# A minibinder for the aromatic face of a MORN repeat protein

A tryptophan, lying between a cysteine and a tyrosine on a β-sheet, marked the binding site on this MORN repeat protein from Halteria grandinella. Further aromatic rings continued across the neighbouring strands, bordered by more polar loops. All structures and outcomes described here came from computation, and none was measured.

Target sequence: MLDGKRDGYGIVYCTSTNNDAWLYECEWKQGSPINNGRFIWIYGVKKWNQWEGPLMSDYLLTGTGSWQDEDRYSYQGQFKQGRFHGQGKYIYPNGDFYQGEWMNNNRTGQGRFTNPNVTSYDGQQKEEKQVGVHKYYEKQGVLTKKQDHK

Starting binder, 85 residues: NKLKKLIEKKEKDFKNNKEFQEFLKELKKNVDKLSKEELIKFVEEGKEIFREKAEEAGKGAPGGFPKASVYIALSAALDVILAEQ

Predicted complex (target, then binder):
Amino acid sequence: MLDGKRDGYGIVYCTSTNNDAWLYECEWKQGSPINNGRFIWIYGVKKWNQWEGPLMSDYLLTGTGSWQDEDRYSYQGQFKQGRFHGQGKYIYPNGDFYQGEWMNNNRTGQGRFTNPNVTSYDGQQKEEKQVGVHKYYEKQGVLTKKQDHK
Amino acid sequence: NKLKKLIEKKEKDFKNNKEFQEFLKELKKNVDKLSKEELIKFVEEGKEIFREKAEEAGKGAPGGFPKASVYIALSAALDVILAEQ
Repeated sequence: MLDGKRDGYGIVYCTSTNNDAWLYECEWKQGSPINNGRFIWIYGVKKWNQWEGPLMSDYLLTGTGSWQDEDRYSYQGQFKQGRFHGQGKYIYPNGDFYQGEWMNNNRTGQGRFTNPNVTSYDGQQKEEKQVGVHKYYEKQGVLTKKQDHK
Repeated sequence: NKLKKLIEKKEKDFKNNKEFQEFLKELKKNVDKLSKEELIKFVEEGKEIFREKAEEAGKGAPGGFPKASVYIALSAALDVILAEQ
């Protein structure tokens, strides 16, 4: 650590008495992350999370990156200040996924929910709730249903 | 003072986080009033508070980690401050 401040590529980590640990692996400038890197947080028993992507001086991703956890949730797409933002794909543990617009960690705007073995549907989201007309498709892409969500 | 400059850098870096701004302002007010050991304890208490908030935010929604990430970043930034002491 140069001059008591972290500069250059390195790993910064901390462990605690409560079985929590975190690790940042990235380039550092004056004690702040820069450029692409990764962050891992381990907490409680068997719980972990990992980010990869452009880390900013606020220790958070802004730009295109990814996140995943121990329960097989994952996200690949744009971040703003650590939050899902812009275009992104979120995968649920059962293999369902949403691809579309995000704001402040919430599905928003236009997007598509897909169950890869059964069906998918398109439509608008507002704060993670379906609004307006949604079109539902079979696995082969055949439109089978429209439903208006209030 | 070296600690004051670190605090001011973090104020700039985290300008969009009101909770952290309030913590840093209180820490900065106490830099000249408290001993080094007392300042370390002050920072450690804040770090633990933010770590607890990260855990709580991670419980709620499916894949709750994205909501928790902000609080983990605050706790990590405080650890970097501690490492400079």

The binder laid helix 4 across the sheet, from the target's Trp67 and Phe84 to its Trp22 and Tyr59. Helix 3 met the target's Asp20 and Trp41, while helix 1 reached its Gln30, Ser32 and Ser57. Each mutant was compared with the parent sequence, meaning the best design up to that point.

## S75A

The binder's Ser75, in helix 4, had no lasting contact with the target. Alanine there strengthened the modelled interaction, and this mutant became the parent sequence. Ala75 rested against the target's Trp22, as now did the binder's Lys47 and Arg51. A helix-favouring methyl group probably suited the indole ring better than a hydroxyl that is costly to bury.

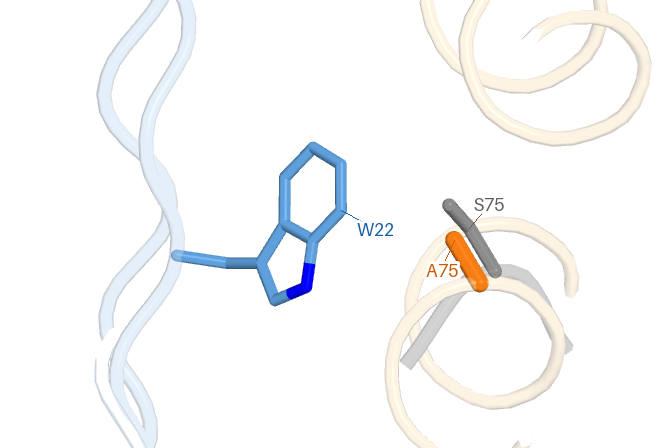
S75A beside the target's Trp22, with the old side chain gray, the new one orange and target residues blue. The close-ups each come from a single predicted structure, whose polar contacts are dashed; the description keeps to bonds found in a majority of the models.

## E55N/F65L/E84D

The binder's Glu55 in helix 3 sat near a like charge, the target's Asp20. Its loop residue Phe65 leaned on the target's Trp67, and its Glu84 in helix 4 grazed Gly4 and Arg6. The modelled interaction weakened. Although Asn55 removed the repulsion, Leu65 met the target's Tyr43 and Trp67, and Asp84 paired with its Arg6, these apparent gains did not account for the result.

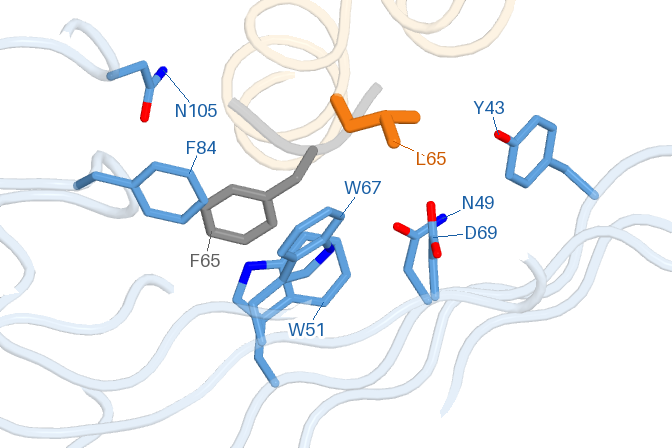
F65L among the target's Tyr43, Trp51 and Trp67.

## A73R

Ala73, on binder helix 4, nestled against the target's Tyr59 and Leu60. With arginine, the modelled interaction became much weaker. Arg73 kept both neighbours and hydrogen-bonded to the backbone of the target's Asp58, but the binder shifted and helix 1 lost contacts with the target's Gln30, Gly31 and Ser32. The long side chain probably could not fit without displacing the binder.

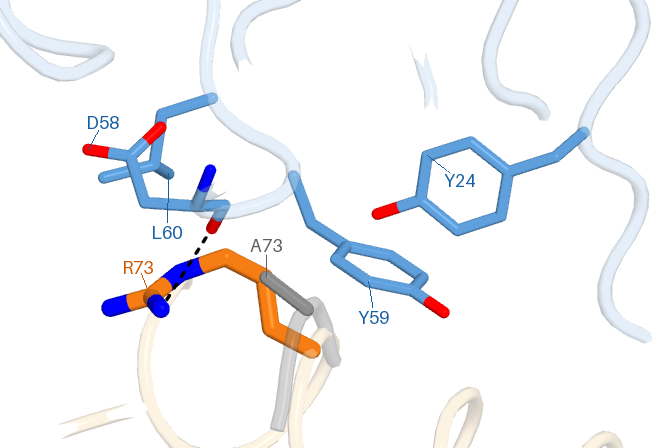
A73R with the target's Asp58, Tyr59 and Leu60.

## F14Y/R51I/A76V

In the parent sequence, Phe14 of helix 1 lay against the target's Asp58 and Tyr59, Arg51 of helix 3 touched Asn18 and Trp22 and paired with Asp20, and Ala76 of helix 4 met Tyr24 and Tyr59. This mutant's modelled interaction was far weaker. Tyr14 hydrogen-bonded to the target's Asp58 backbone but left Tyr59, Ile51 gave up the salt bridge, and Val76 added contact with Trp22. No single substitution could be blamed.

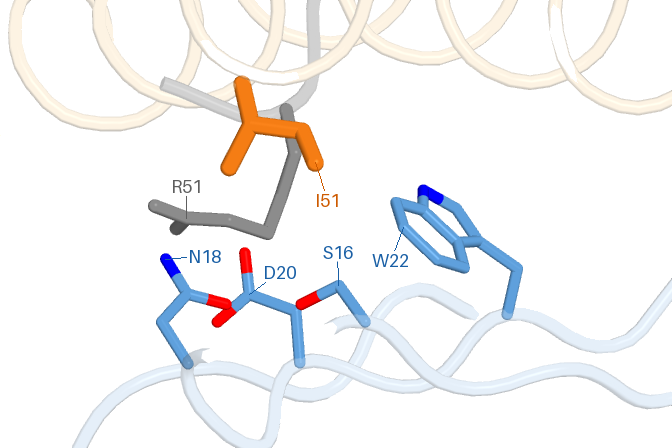
R51I near the target's Asn18, Asp20 and Trp22.

## F14A/A54K/E84I

These substitutions replaced the binder's Phe14, beside the target's Tyr59; Ala54 in helix 3, against Trp41; and Glu84, at the edge near Arg6. The modelled interaction weakened sharply, and no reliable binding arrangement emerged. Losing a ring at one contact or crowding lysine into another could each have contributed.

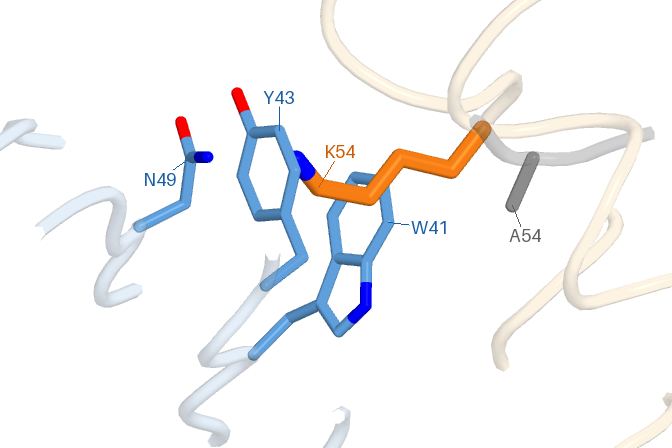
A54K, with the mutant laid onto the earlier pose, beside the target's Trp41, Tyr43 and Asn49.

## G63F/A73W/A77V

The binder's loop residue Gly63 had no regular partner, while Ala73 and Ala77 in helix 4 both adjoined the target's Tyr59. Enlarging all three left the modelled interaction much weaker. The binder moved: Phe63 found the target's Asn105, Trp73 only brushed Leu2 and Tyr59, and Val77 lost contact. The extra bulk seemed to prevent close seating of the helix.

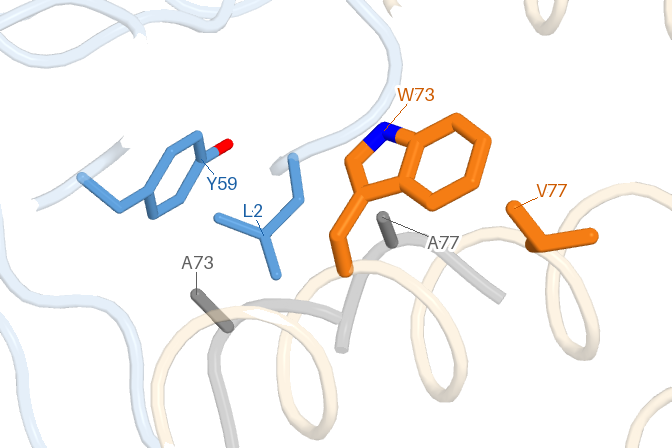
A73W and A77V, with the old binder laid onto the new pose, near the target's Leu2 and Tyr59.

## A77F

Here the binder's Ala77, against the target's Tyr59, was changed alone. A large weakening of the modelled interaction followed. Phe77 found no lasting partner, and helix 1 lost contacts with the target's Gln30, Gly31 and Ser32. As with valine, the larger side chain failed to reproduce alanine's contact, suggesting a tight fit.

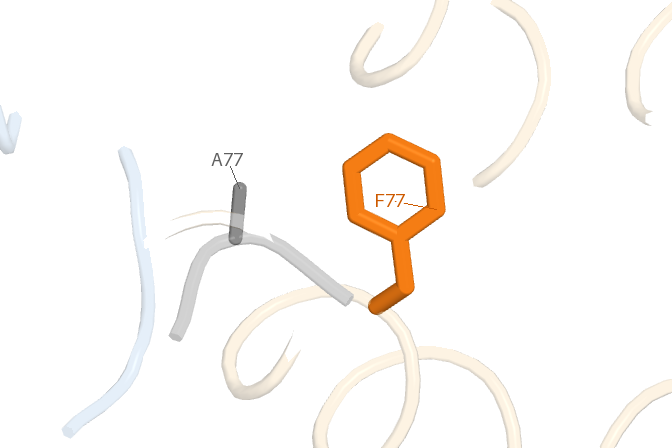
A77F, with the old binder laid onto the new pose and no target residue close enough to draw.

## F65M

Methionine replaced the binder's Phe65, which rested on the target's Trp67. The modelled interaction came out far weaker. Met65 nevertheless reached the target's Trp41, Asn49 and Trp67, while distant contacts with its Gln30 and Gly31 disappeared. The local packing offered no clear explanation.

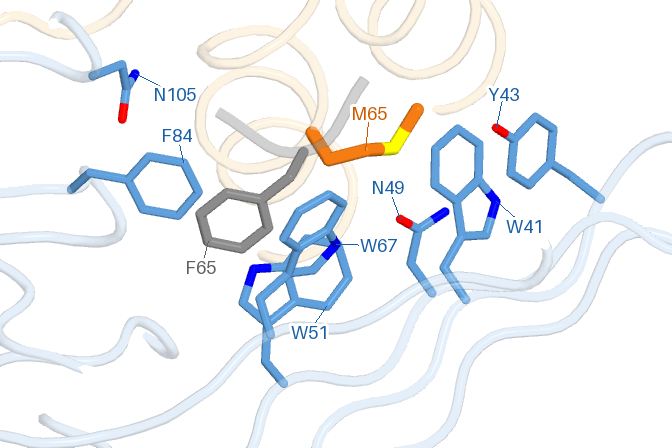
F65M among the target's Trp41, Asn49 and Trp67.

## F14L/A68I/A73Q/E84D

On the binder, Phe14 and Ala73 flanked the target's Tyr59, Ala68 in helix 4 touched Trp41, and Glu84 lay loosely near Arg6. Changing them together greatly weakened the modelled interaction. The complex was too uncertain for contacts to be read, though enlarging two closely packed alanines was a plausible cause.

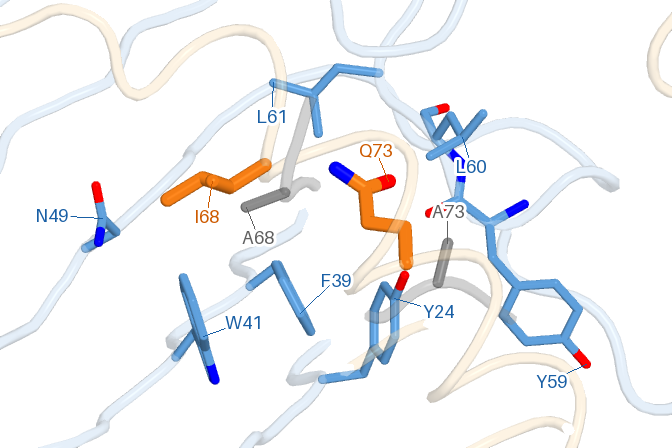
A73Q and A68I, with target residues including Trp41, Tyr59 and Leu60.

## K10R/F65N/I72T

Lys10 in binder helix 1 hydrogen-bonded to the target's Tyr59 and Gly31 backbone, Phe65 met Trp67, and Ile72 in helix 4 lay among Trp22, Phe39 and Trp41. The modelled interaction was weaker than that of the parent sequence. Arg10 bonded to the target's Ser32 and Tyr59, while Asn65 merely skimmed Asn105. Thr72 kept isoleucine's neighbours but offered their rings less nonpolar surface, which may have contributed.

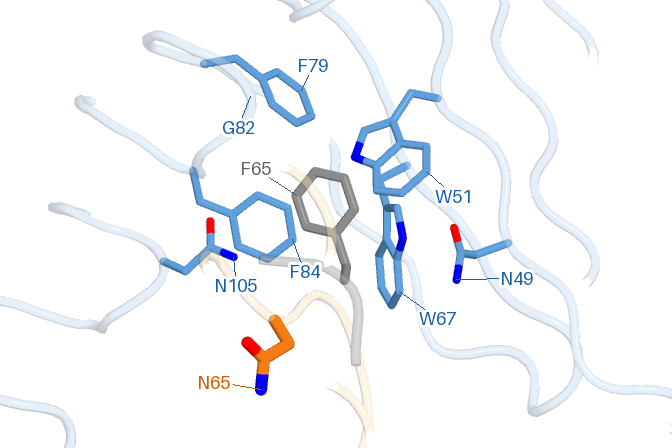
F65N near the target's Trp51, Trp67 and Asn105.

## G63Q

The binder's Gly63, without a consistent target contact, became glutamine. This made the modelled interaction much weaker. Gln63 hardly reached the target's Glu128, and the binder shifted, loosening helix 1 from the target's Gln30, Gly31 and Ser32. Since the Phe63 mutant had also moved, the loop may have needed backbone angles that glycine adopts most easily.

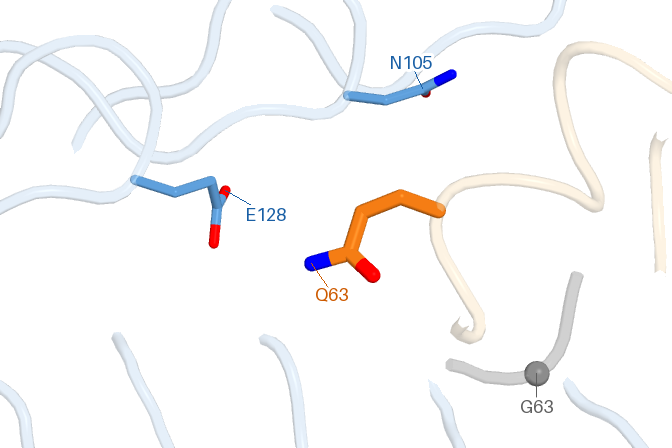
G63Q, with the old binder laid onto the new pose, near the target's Asn105 and Glu128.

## E48A/F65L/V80L/E84M

The binder's Glu48 in helix 3 grazed the target's Ser16 and Thr17, and Val80 in helix 4 met Gly31 and Tyr59. Phe65 and Glu84 lay by the target's Trp67 and Arg6, respectively. The combination produced a far weaker modelled interaction. Ala48 had no partner, Leu65 retained the target's Trp67, Leu80 touched Trp28 and Tyr59, and Met84 reached Gly4. These greasy contacts apparently failed to compensate for losses at the target's Trp22 and Tyr73.

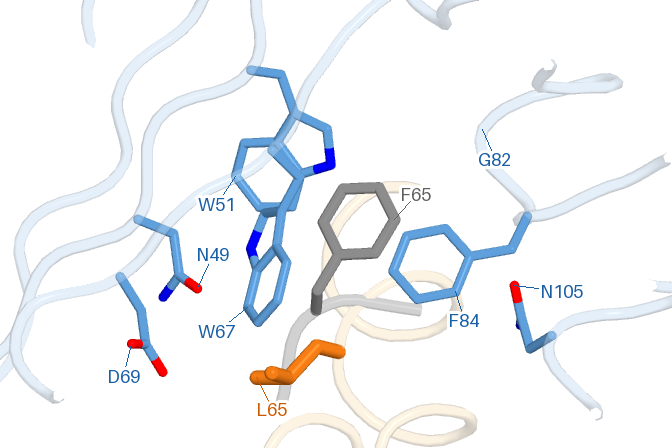
F65L beside the target's Asn49, Trp51 and Trp67.

## E84R

This substitution reversed the charge of the binder's Glu84, which lightly contacted the target's Gly4 and Arg6. The modelled interaction weakened greatly, leaving no dependable docking. Repulsion from the target's Arg6 and nearby Lys5 was a reasonable inference, although charge could not explain why the aspartate mutants had also fared poorly.

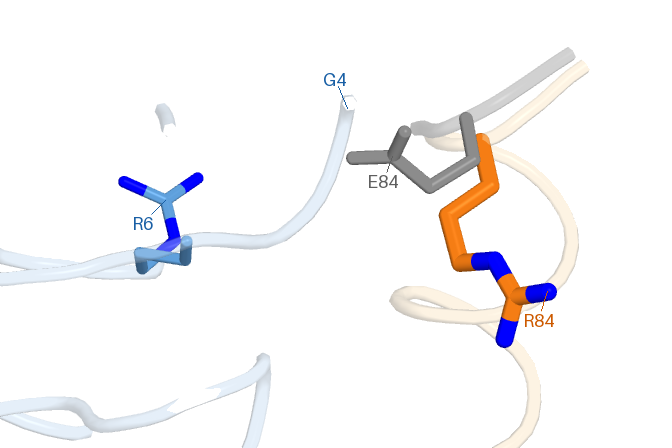
E84R near the target's Gly4 and Arg6.

## R51N/F65S/K67G/V80N

The binder's Arg51 formed a salt bridge with the target's Asp20, Phe65 touched Trp67, Lys67 in helix 4 brushed Asn105, and Val80 met Gly31 and Tyr59. The modelled interaction grew stronger, and all four substitutions entered the parent sequence. Asn51 hydrogen-bonded to the target's Trp22 and Ser65 to its Tyr43, while Gly67 stayed near Asn105 and Asn80 kept Gly31. The binder's Glu55 also bonded to the target's Asn18.

Short polar side chains may have suited the hydrogen-bonding groups on the ring edges, but none was tested alone. Helix 1 again lost contacts with the target's Gln30 and Gly31, so those losses alone were unlikely to explain the earlier setbacks.

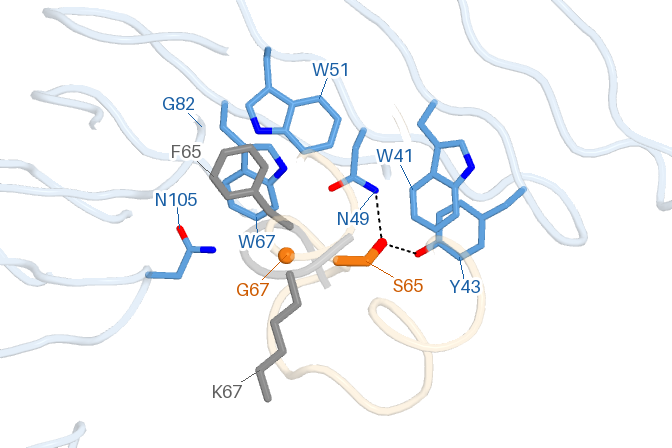
F65S and K67G, with the target's Tyr43, Trp67 and Asn105.

## A75L/A76D/D79Q/E84D

Along helix 4 of the new parent sequence, Ala75 now only grazed the target's Trp22, and Ala76 sat among Trp22, Tyr24 and Tyr59. The binder's Asp79 touched Trp22 and paired with the target's Arg6, while Glu84 paired with Lys5. The modelled interaction became markedly weaker. Leu75 met the target's Trp22 and Asp76 bonded to Arg6 and Trp22, but Gln79 and Asp84 surrendered their salt bridges. Burying a carboxylate among aromatic rings may have added to the cost.

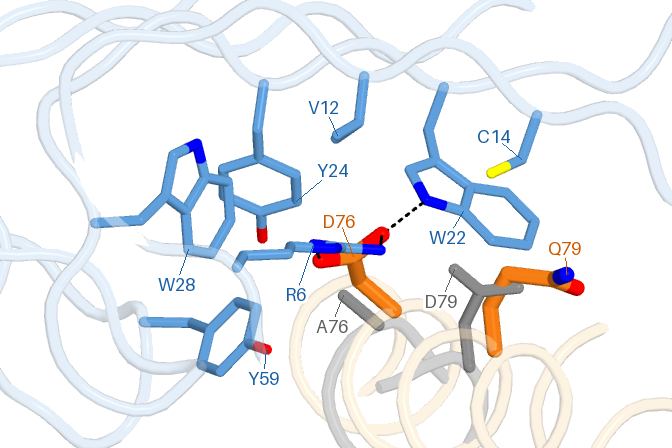
A76D and D79Q, with the target's Arg6, Cys14, Trp22, Tyr24 and Tyr59.

## G58A/P62S/S69A

The binder's Gly58 in helix 3 skimmed the target's Trp41, and its loop residue Pro62 skimmed Tyr90. Ser69 in helix 4 met the target's Phe39 and Trp51 and hydrogen-bonded to the Gly82 backbone. This mutant gave a stronger modelled interaction and was kept. Ala58 settled against the target's Trp41 and Tyr43, and Ala69 retained both aromatic neighbours without the hydrogen bond. Ser62 had no lasting contact, but the binder's Gly63 backbone bonded to the target's Tyr90. Helix-favouring methyl groups probably helped, although their effect was not separated from the loop change.

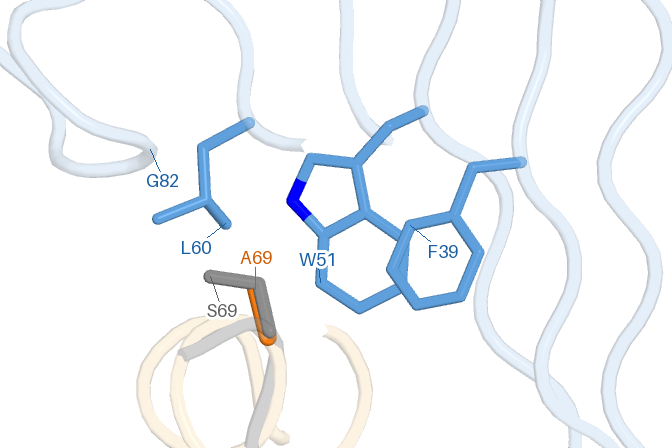
S69A beside the target's Phe39, Trp51, Leu60 and Gly82.

## The resulting design

The best design combined R51N, G58A, P62S, F65S, K67G, S69A, S75A and V80N. Its modelled interaction was far stronger than the starting binder's, and its interface was predicted with confidence.

Final sequence: NKLKKLIEKKEKDFKNNKEFQEFLKELKKNVDKLSKEELIKFVEEGKEIFNEKAEEAAKGASGGSPGAAVYIALAAALDNILAEQ

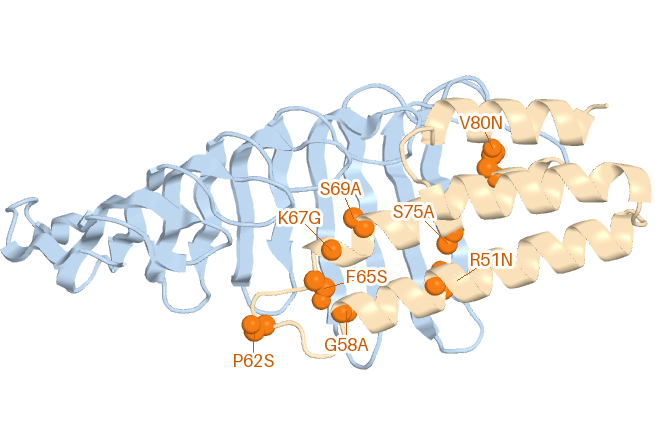
The final complex, with the target pale blue, the binder pale orange and side chains that differ from the start shown as orange spheres.

## What this target wanted

The predictions favoured small nonpolar side chains against the aromatic sheet. Binder alanines at 54, 58 and 68 surrounded the target's Trp41, Ala69 met Phe39 and Trp51, and Ala73 and Ala76 adjoined Tyr59. The binder's Ile72 spanned the target's Trp22 and Trp41, and its Pro66 covered Trp67 and Phe84. Alanine at binder position 75 was the only gain isolated to one substitution.

At the rim, the favoured design used the binder's Lys9 and Asp13 to bond to the target's Ser32, Phe14 to cover Tyr59, Glu55 to reach Asn18, Ser65 to reach Tyr43, and the Gly63 backbone to reach Tyr90. The predictions argued against bulk at binder positions 73 and 77, replacing Gly63, methionine at 65 and arginine at 84. They also disfavoured, less certainly, enlarging Ala76 or making Ile72 polar. Close seating of helix 4 appeared to matter more than extra contacts from longer side chains.